# Tuning a nanobody against a BLUF domain-containing protein

The target is a BLUF domain-containing protein from Hyphomicrobiales.

Target sequence: MFLFRLVFYSRSRITELGNSVAKEMRAILDASVRNNPPAGLTGALIFNDQYFAQILEGDRAAVTRSFCKIAADPRHSNQVIVEAKPIEQRMFTDWSMAYAGHSDEIDLLYLKHSVTIGLNPRTMTAASLTAFIADLVRSDARVAHTSISQSGDAISGPRIAPAAKKSAAG

Starting nanobody (VHH), numbered sequentially along the chain: EVQLVESGGGLVQAGGSLRLFCAASGFTLRGLLVAWLRQAPGKRREWVALINDEGGLNYADSVKDRFTISRDNAKNTVSLQMNSLKPEDTAIYFCARVDPRGSVLWGQGTQVTVSS

A model of the two together, with the target as the first chain:
Amino acid sequence: MFLFRLVFYSRSRITELGNSVAKEMRAILDASVRNNPPAGLTGALIFNDQYFAQILEGDRAAVTRSFCKIAADPRHSNQVIVEAKPIEQRMFTDWSMAYAGHSDEIDLLYLKHSVTIGLNPRTMTAASLTAFIADLVRSDARVAHTSISQSGDAISGPRIAPAAKKSAAG
Amino acid sequence: EVQLVESGGGLVQAGGSLRLFCAASGFTLRGLLVAWLRQAPGKRREWVALINDEGGLNYADSVKDRFTISRDNAKNTVSLQMNSLKPEDTAIYFCARVDPRGSVLWGQGTQVTVSS
């Protein structure tokens, strides 16, 4: 296995296309639960109404194949790879999903990794974006993960319209 | 065993000053992001001031130039000097620390009441 990490972001088109955010994020979760474990993929997806940002880890061929499927998905656009590199060990033990919203704790996480509140990956370094994604999926902002522990897998941010998109890899 | 404890709250007249302290036990505050937040009656808790893991200071606009956050590594404390207090500063003030893995630890809060 040639262990590899890919970090990228994209502009969400879910609300622009008139789709239900809750429905689409459930579909992304179901596909991820079905497809990521057999492919040996771990990592994280974070989202809000404007952006997706994602980390994928696994064998370099599996990461590349998954990225190609994700990049082709019409629910997002303007994909930017921020970092692609071989790694010695994984940062993530499963695949997780989190909403990049606003709360007193989430705002502290934004301020830990930038000087402004709110997700704007266009202005973040690879190191800052990677660290922020990791912090967010370890926080109360996490809405799902592939182990689907009996602690629940609530989809979505708050009620209104988390605009989230990840390619349905399955 | 691992905890943050706030102190220094109380009743003060508008225009007065108070100094709050946040003391850590079971771990060191050195090199951690430490923030003060407050929650006024009927409102969401809001961020007030912080000192980041590199020592940089940041303040909410509503308290800028009136409040000063500082860290004392020898005493393992962070303090908030609050000057020119206004009735709208009345709130429960919480200390929070963010560790290198992004985990947040909260204190129980201390009441500050500013009378007009």
């Amino acid at each position: 296995m040639f262990l590899f990490r890919l970090v990228f972001y994209s502009r969400s088109r879910i609300t622009e296309l008139g789709n239900s955010v809750a429905k689409e994020m459930r579909a992304i979760l179901d596909a991820s639960v079905r497809n990521n474990p057999p492919a040996g993929l771990t990592g994280a997806l974070i989202f809000n109404d404007q952006y997706f940002a994602q980390i994928l880890e696994g064998d370099r061929a599996a990461v590349t194949r998954s990225f190609c499927k994700i990049a082709a998905d019409p629910r997002h656009s303007n994909q930017v790879i921020v970092e692609a590199k071989p790694i010695e060990q994984r940062m993530f033990t499963d695949w997780s999903m989190a909403y990049a919203g606003h709360s007193d704790e989430i705002d502290l996480l934004y301020l830990k990794h930038s000087v402004t509140i709110g997700l704007n990956p266009r202005t973040m370094t690879a190191a800052s974006l990677t660290a922020f994604i990791a912090d967010l999926v370890r926080s109360d902002a996490r809405v799902a993960h592939t182990s689907i522990s009996q602690s629940g897998d609530a989809i979505s941010g708050p009620r209104i319209a988390p605009a989230a998109k990840k390619s349905a890899a399955g | 065993e691992v905890q943050l404890v706030e102190s220094g709250g109380g009743l003060v007249q508008a225009g007065g000053s108070l100094r709050l302290f946040c003391a850590a036990s079971g771990f060191t505050l050195r090199g951690l992001l430490v923030a003060w937040l407050r929650q006024a009656p009927g409102k969401r808790r809001e961020w007030v001031a912080l000192i980041n893991d590199e020592g940089g200071l940041n303040y909410a606009d509503s308290v800028k130039d009136r409040f000063t956050i500082s860290r004392d590594n020898a005493k393992n404390t962070v303090s908030l000097q609050m000057n020119s207090l206004k009735p709208e500063d009345t709130a429960i003030y919480f200390c929070a620390r963010v560790d290198p893995r992004g985990s947040v630890l909260w204190g129980q809060g201390t009441q500050v009441t500013v009378s007009s």

All structures and outcomes here are predictions from a structural model, plausible but untested by experiment.

## Trial 1: G102->N

With G102->N in the nanobody's CDR3, predicted affinity decreased. The glycine had only grazed target L109, K112 and D135, yet with asparagine there the model could not place the nanobody confidently. This spot may leave little room for a side chain, or the loop may need a backbone shape that glycine adopts most easily.

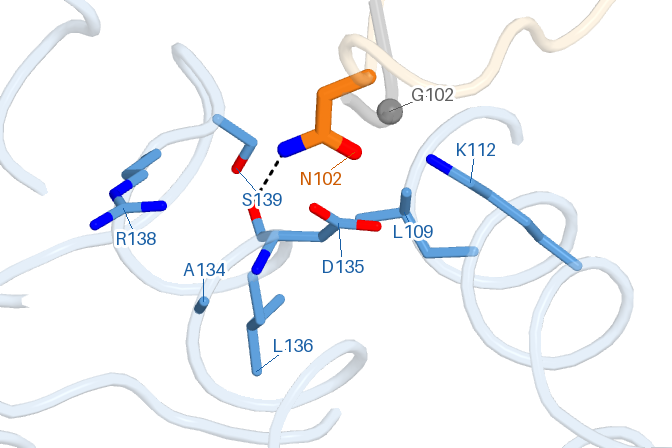
G102->N near target L109, K112, D135 and R138, with the old side chain in gray, the new in orange and target residues in blue. Throughout, dashed lines are the polar contacts of just the one model drawn; some don't hold up in repeat predictions, and the text doesn't count them.

## Trial 2: V98->A

The CDR3 replacement V98->A was expected to hurt. Valine had rested against L108 on a target helix, and the alanine variant had no reliable binding position. A close hydrophobic fit probably matters here, and alanine would be too short to supply it.

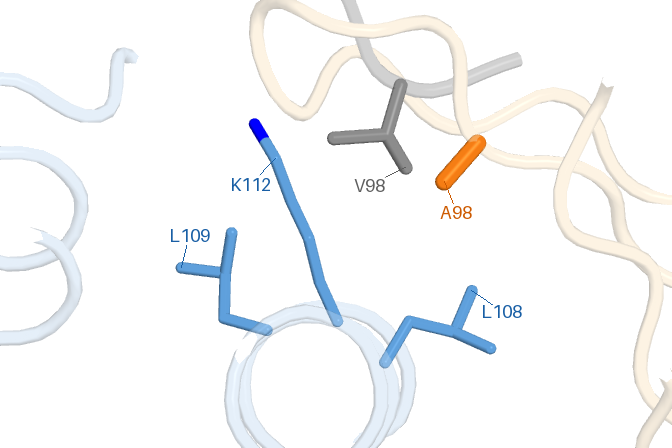
V98->A beside target L108, L109 and K112.

## Trial 3: S103->Q

S103->Q, also in CDR3, ranked better. Serine had made no consistent contact, whereas glutamine formed a hydrogen bond to the backbone of target R138. Its longer side chain apparently brought a polar group within reach. This design became the parent.

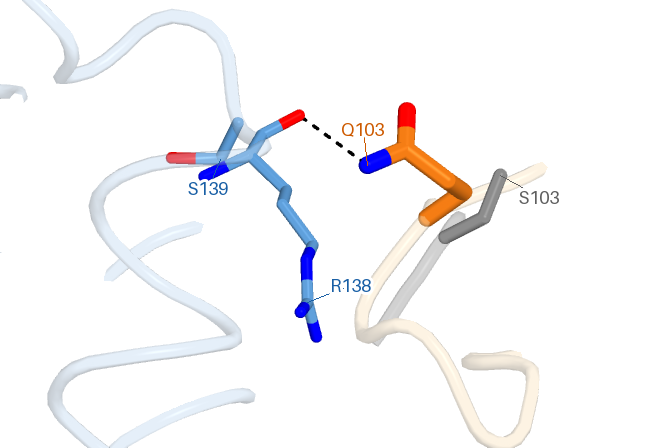
S103->Q beside target R138 and S139.

## Trial 4: G102->P

Predicted affinity fell sharply with G102->P. The glycine's light contacts with target L109, K112 and D135 gave way to an uncertain complex. Proline restricts the backbone and has no amide hydrogen to donate, either of which could disturb this part of CDR3.

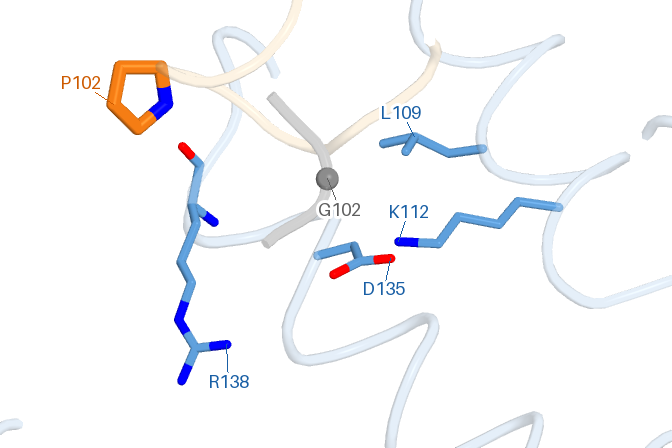
G102->P laid onto the earlier design's pose, with target L109, K112, D135 and R138.

## Trial 5: G102->F

The G102->F variant was expected to be a much weaker binder. An aromatic ring might in principle have covered target L109, which glycine only brushed, but no dependable arrangement emerged. As with asparagine and proline, lost space or lost backbone freedom could be responsible.

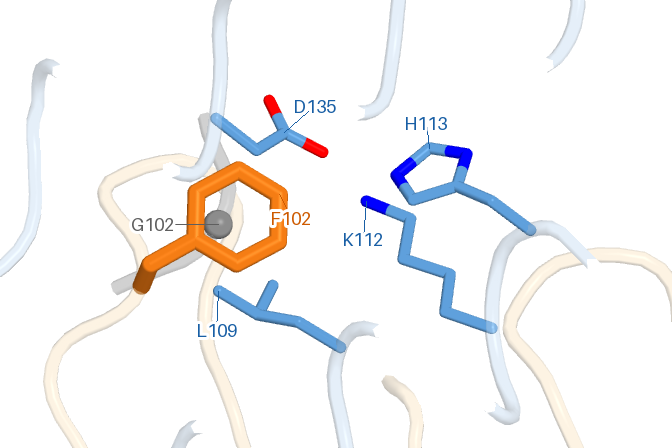
G102->F near target L109, K112, H113 and D135.

## Trial 6: V98->I

V98->I ranked far worse. Isoleucine is only one carbon larger than the valine that lay against target L108, yet the model lost confidence in the complex. Taken with the alanine result, this suggests a snug site where size matters as well as hydrophobicity.

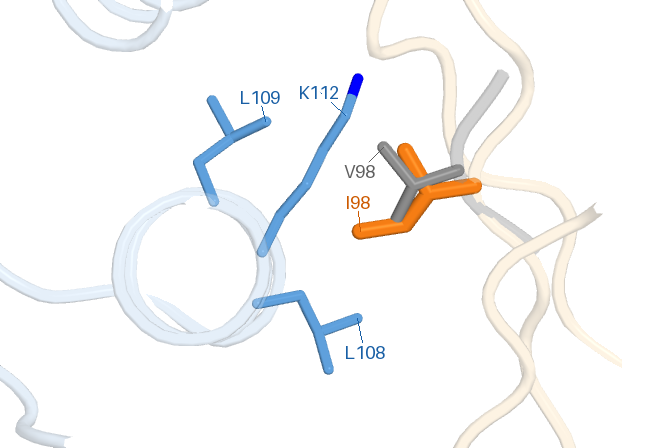
V98->I beside target L108, L109 and K112.

## Trial 7: A35->I

In CDR1, A35->I was expected to hurt considerably. Alanine had sat at the edge of contact with target L108, and the isoleucine variant found no convincing position on the target. A faint contact need not mean spare room: the branched side chain may have crowded the target or its own neighbors.

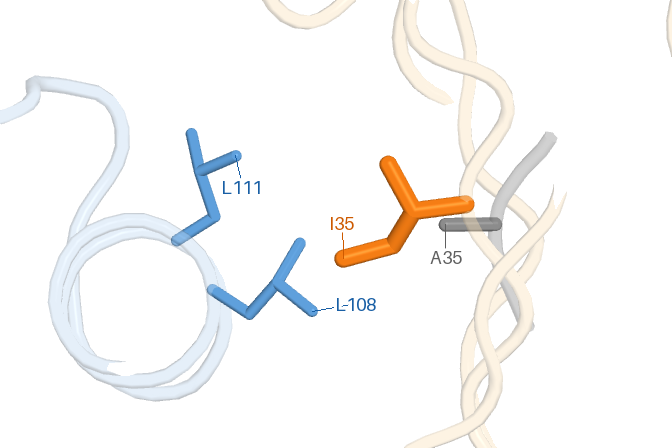
A35->I near target L108 and L111.

## Trial 8: G102->D

G102->D brought a large decrease in predicted affinity. Where glycine had skimmed target L109, K112 and D135, aspartate left the placement unresolved. Repulsion from D135 may have contributed, but neutral replacements also fared poorly, so a need for glycine itself is the simpler inference.

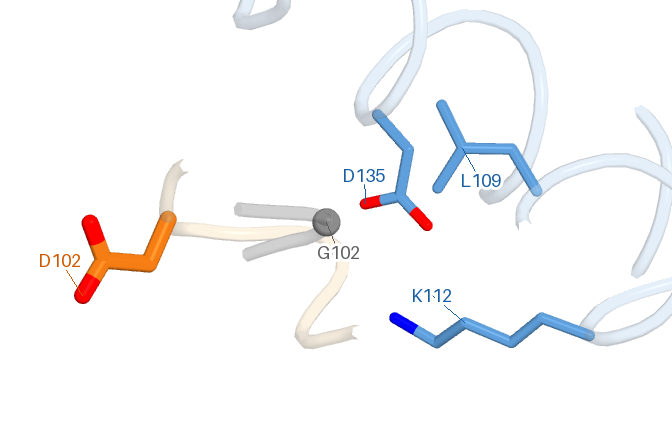
G102->D laid onto the earlier design's pose, with target L109, K112 and D135.

## Trial 9: D53->P

The CDR2 replacement D53->P was expected to help. Aspartate had no lasting contact with the target, and proline only just reached target K112, too little to explain the gain. Removing the charge or altering the loop's shape may have played a part. The replacement joined Q103 in the parent.

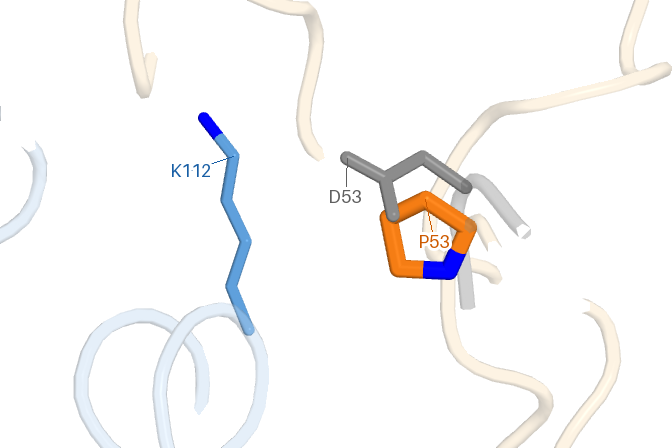
D53->P near target K112.

## Trial 10: Q103->D

Q103->D ranked worse. In this parent, glutamine made only slight contact with target R138, and aspartate instead grazed target S139, forming no salt bridge with the arginine. Like serine, aspartate may be too short, and it cannot donate a side-chain hydrogen bond as glutamine can.

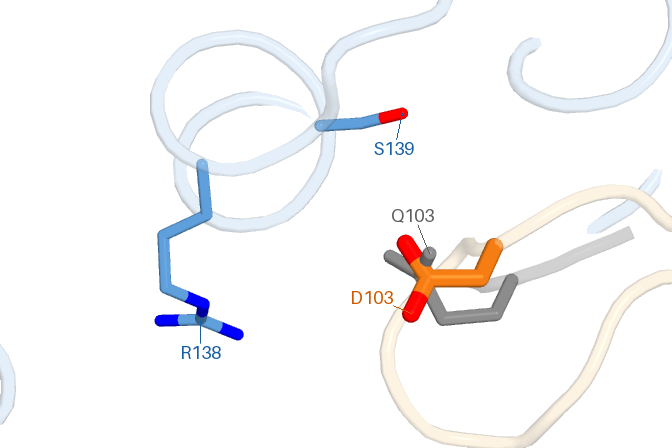
Q103->D beside target R138 and S139.

## Trial 11: D99->W

Making D99->W in CDR3 gave what was expected to be a far weaker binder. The backbone of D99 had hydrogen-bonded to target K112, but the tryptophan variant could not be positioned with confidence. Even when a contact comes from the backbone, the side chain may help set the loop shape that presents it.

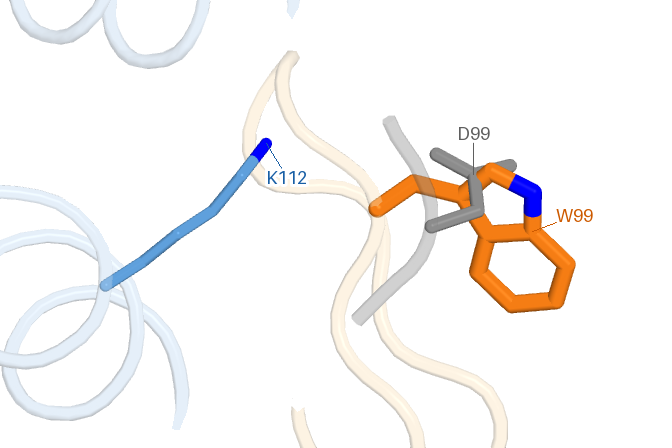
D99->W laid onto the earlier design's pose, with target K112.

## Trial 12: L33->F

Predicted affinity increased with L33->F in CDR1. Leucine had leaned only on target K112, while phenylalanine spread across L108, L111 and K112. Nanobody W106 also gained contact with target L108, although nanobody P100 lost its backbone hydrogen bond to K112. The broad ring seems well suited to the two leucines and the lysine's hydrocarbon stem, enough to outweigh that loss. F33 was carried forward.

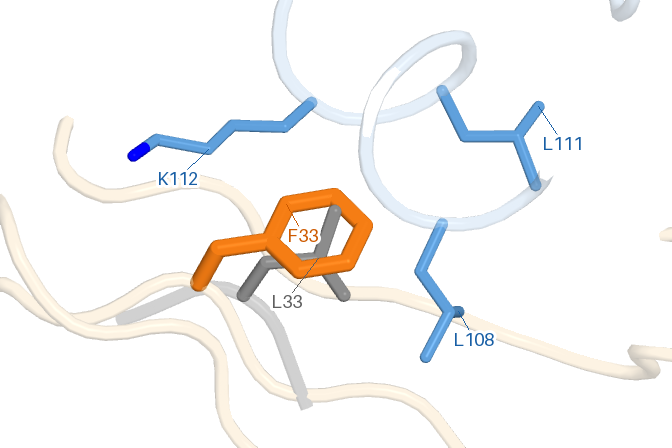
L33->F beside target L108, L111 and K112.

## Trial 13: P53->Q

P53->Q was expected to produce a stronger binder. Proline had no persistent target contact in this parent, whereas glutamine settled against target K112, so its extra reach probably helped. Both proline and glutamine improved on aspartate, which suggests that an uncharged residue suits this position and that rigidity is not required. Q53 entered the parent.

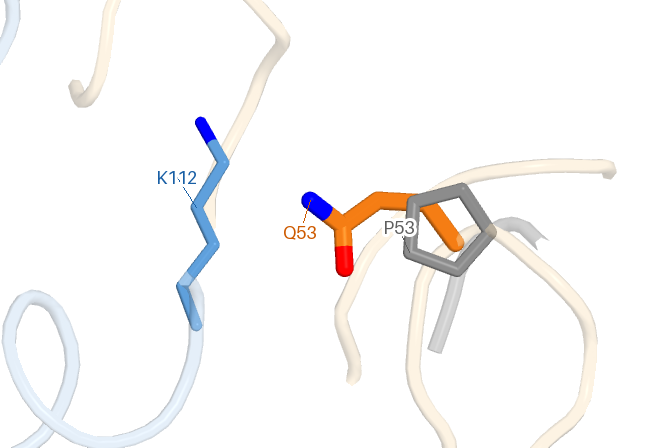
P53->Q beside target K112.

## Trial 14: D99->T

With D99->T, the design ranked worse. Threonine kept the backbone hydrogen bond to target K112, and nanobody P100 regained its own, so the contacts do not explain the decline. As the tryptophan result also suggested, aspartate may contribute through loop shape or through its negative charge.

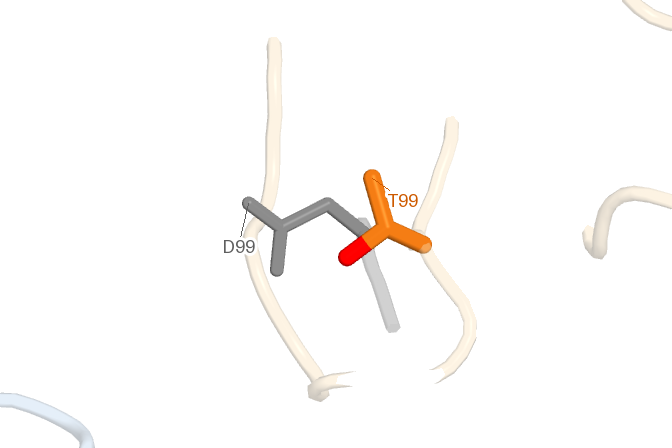
D99->T, with no target residue close enough to be drawn.

## Trial 15: F33->Y

Predicted affinity decreased after F33->Y. Tyrosine still lay against target L108 and K112 and added a hydrogen bond to the L108 backbone, but it lost phenylalanine's contact with L111.

Elsewhere, nanobody P100 recovered its backbone hydrogen bond to target K112. However, nanobody V98 no longer rested on K112, G102 lost a backbone hydrogen bond to target D135, and W106 lost contact with target L108. Accommodating the hydroxyl probably shifted the fit, costing more than the new bonds returned.

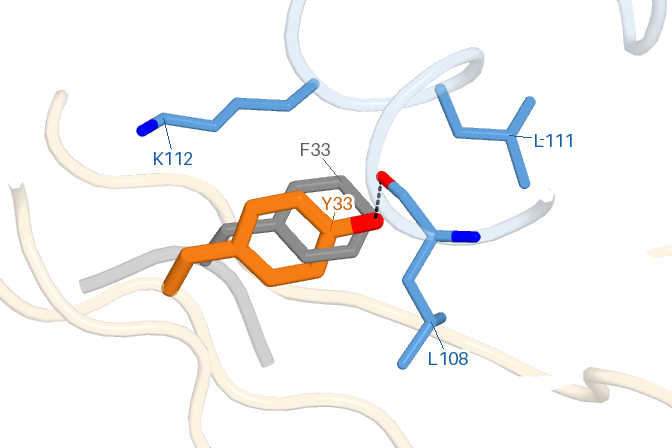
F33->Y beside target L108, L111 and K112.

## Trial 16: A35->F

A35->F ranked much worse. Alanine's marginal contact with target L108 was replaced by no trustworthy binding arrangement. Together with isoleucine, this points to a position with little space for a larger side chain.

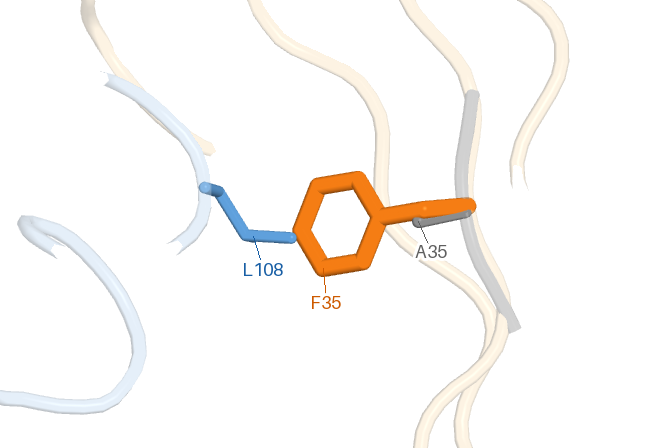
A35->F laid onto the earlier design's pose, with target L108.

## Trial 17: A96->G

A96->G, at the base of CDR3, was expected to hurt. Both residues only brushed target L108, but the surrounding contacts changed. Nanobody N58, V98 and V104 gained contact with target V115, L109 and L108, respectively. Meanwhile, nanobody L37 parted from target L108, and both Q53's contact and D99's backbone hydrogen bond with target K112 disappeared. The alanine's methyl group may help brace the binding surface.

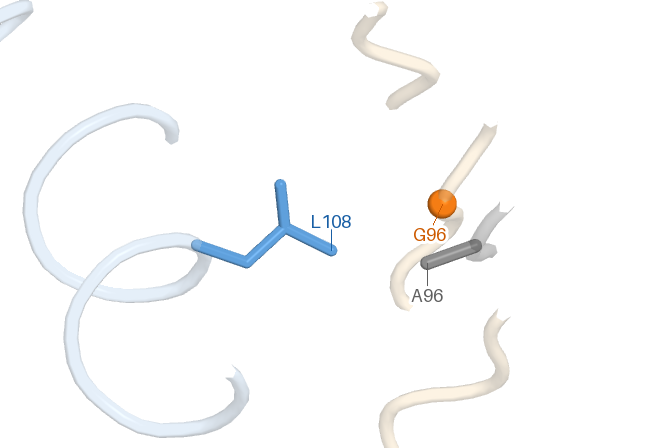
A96->G near target L108.

## The resulting design

The best design came from trial 13 and ranked far better than the start, with a confidently predicted interface. It carried L33->F, D53->Q (by way of proline) and S103->Q.

Final sequence: EVQLVESGGGLVQAGGSLRLFCAASGFTLRGLFVAWLRQAPGKRREWVALINQEGGLNYADSVKDRFTISRDNAKNTVSLQMNSLKPEDTAIYFCARVDPRGQVLWGQGTQVTVSS

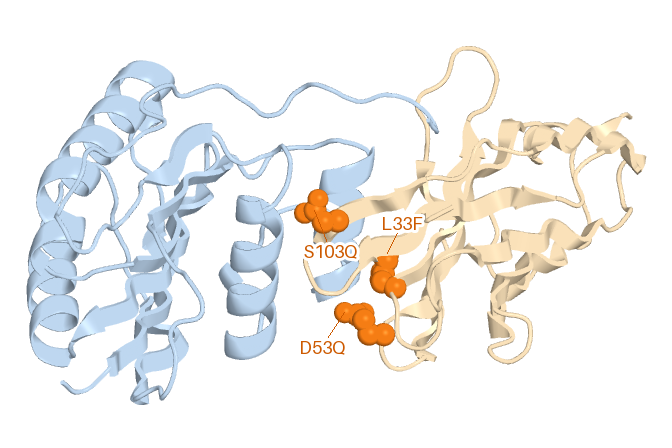
The final complex, with the target in pale blue, the nanobody in pale orange and side chains that differ from the start as orange spheres.

## What this target wants from a binder

The predictions favor close hydrophobic cover of the target helix bearing L108, L111 and K112. Nanobody F33 spans this patch and ranked above both leucine and tyrosine. V98 fits against target L108 and K112, with valine preferred to alanine or isoleucine. The framework contributes too: L37 and W106 meet target L108, while W47, alongside CDR2's L50, meets target L111.

Polar partners surround this core in the model. Nanobody R45 forms a salt bridge with target D104, and W106 hydrogen-bonds to target E105, against which nanobody V104 also rests. These positions were not varied. The CDR3 backbone bonds to the target through D99 to K112, G102 to D135 and R101 to R138, though the last pairing brings like charges close. Long, neutral glutamines are favored at nanobody position 53, against target K112, and at 103, reaching the backbone of target R138.

The predictions argue against replacing nanobody G102, enlarging A35, trimming A96, or exchanging D99 for threonine or tryptophan. They also disfavor aspartate at 53 and 103, and an added hydroxyl at 33. Small residues with faint contacts are best treated as possible parts of a tight fit.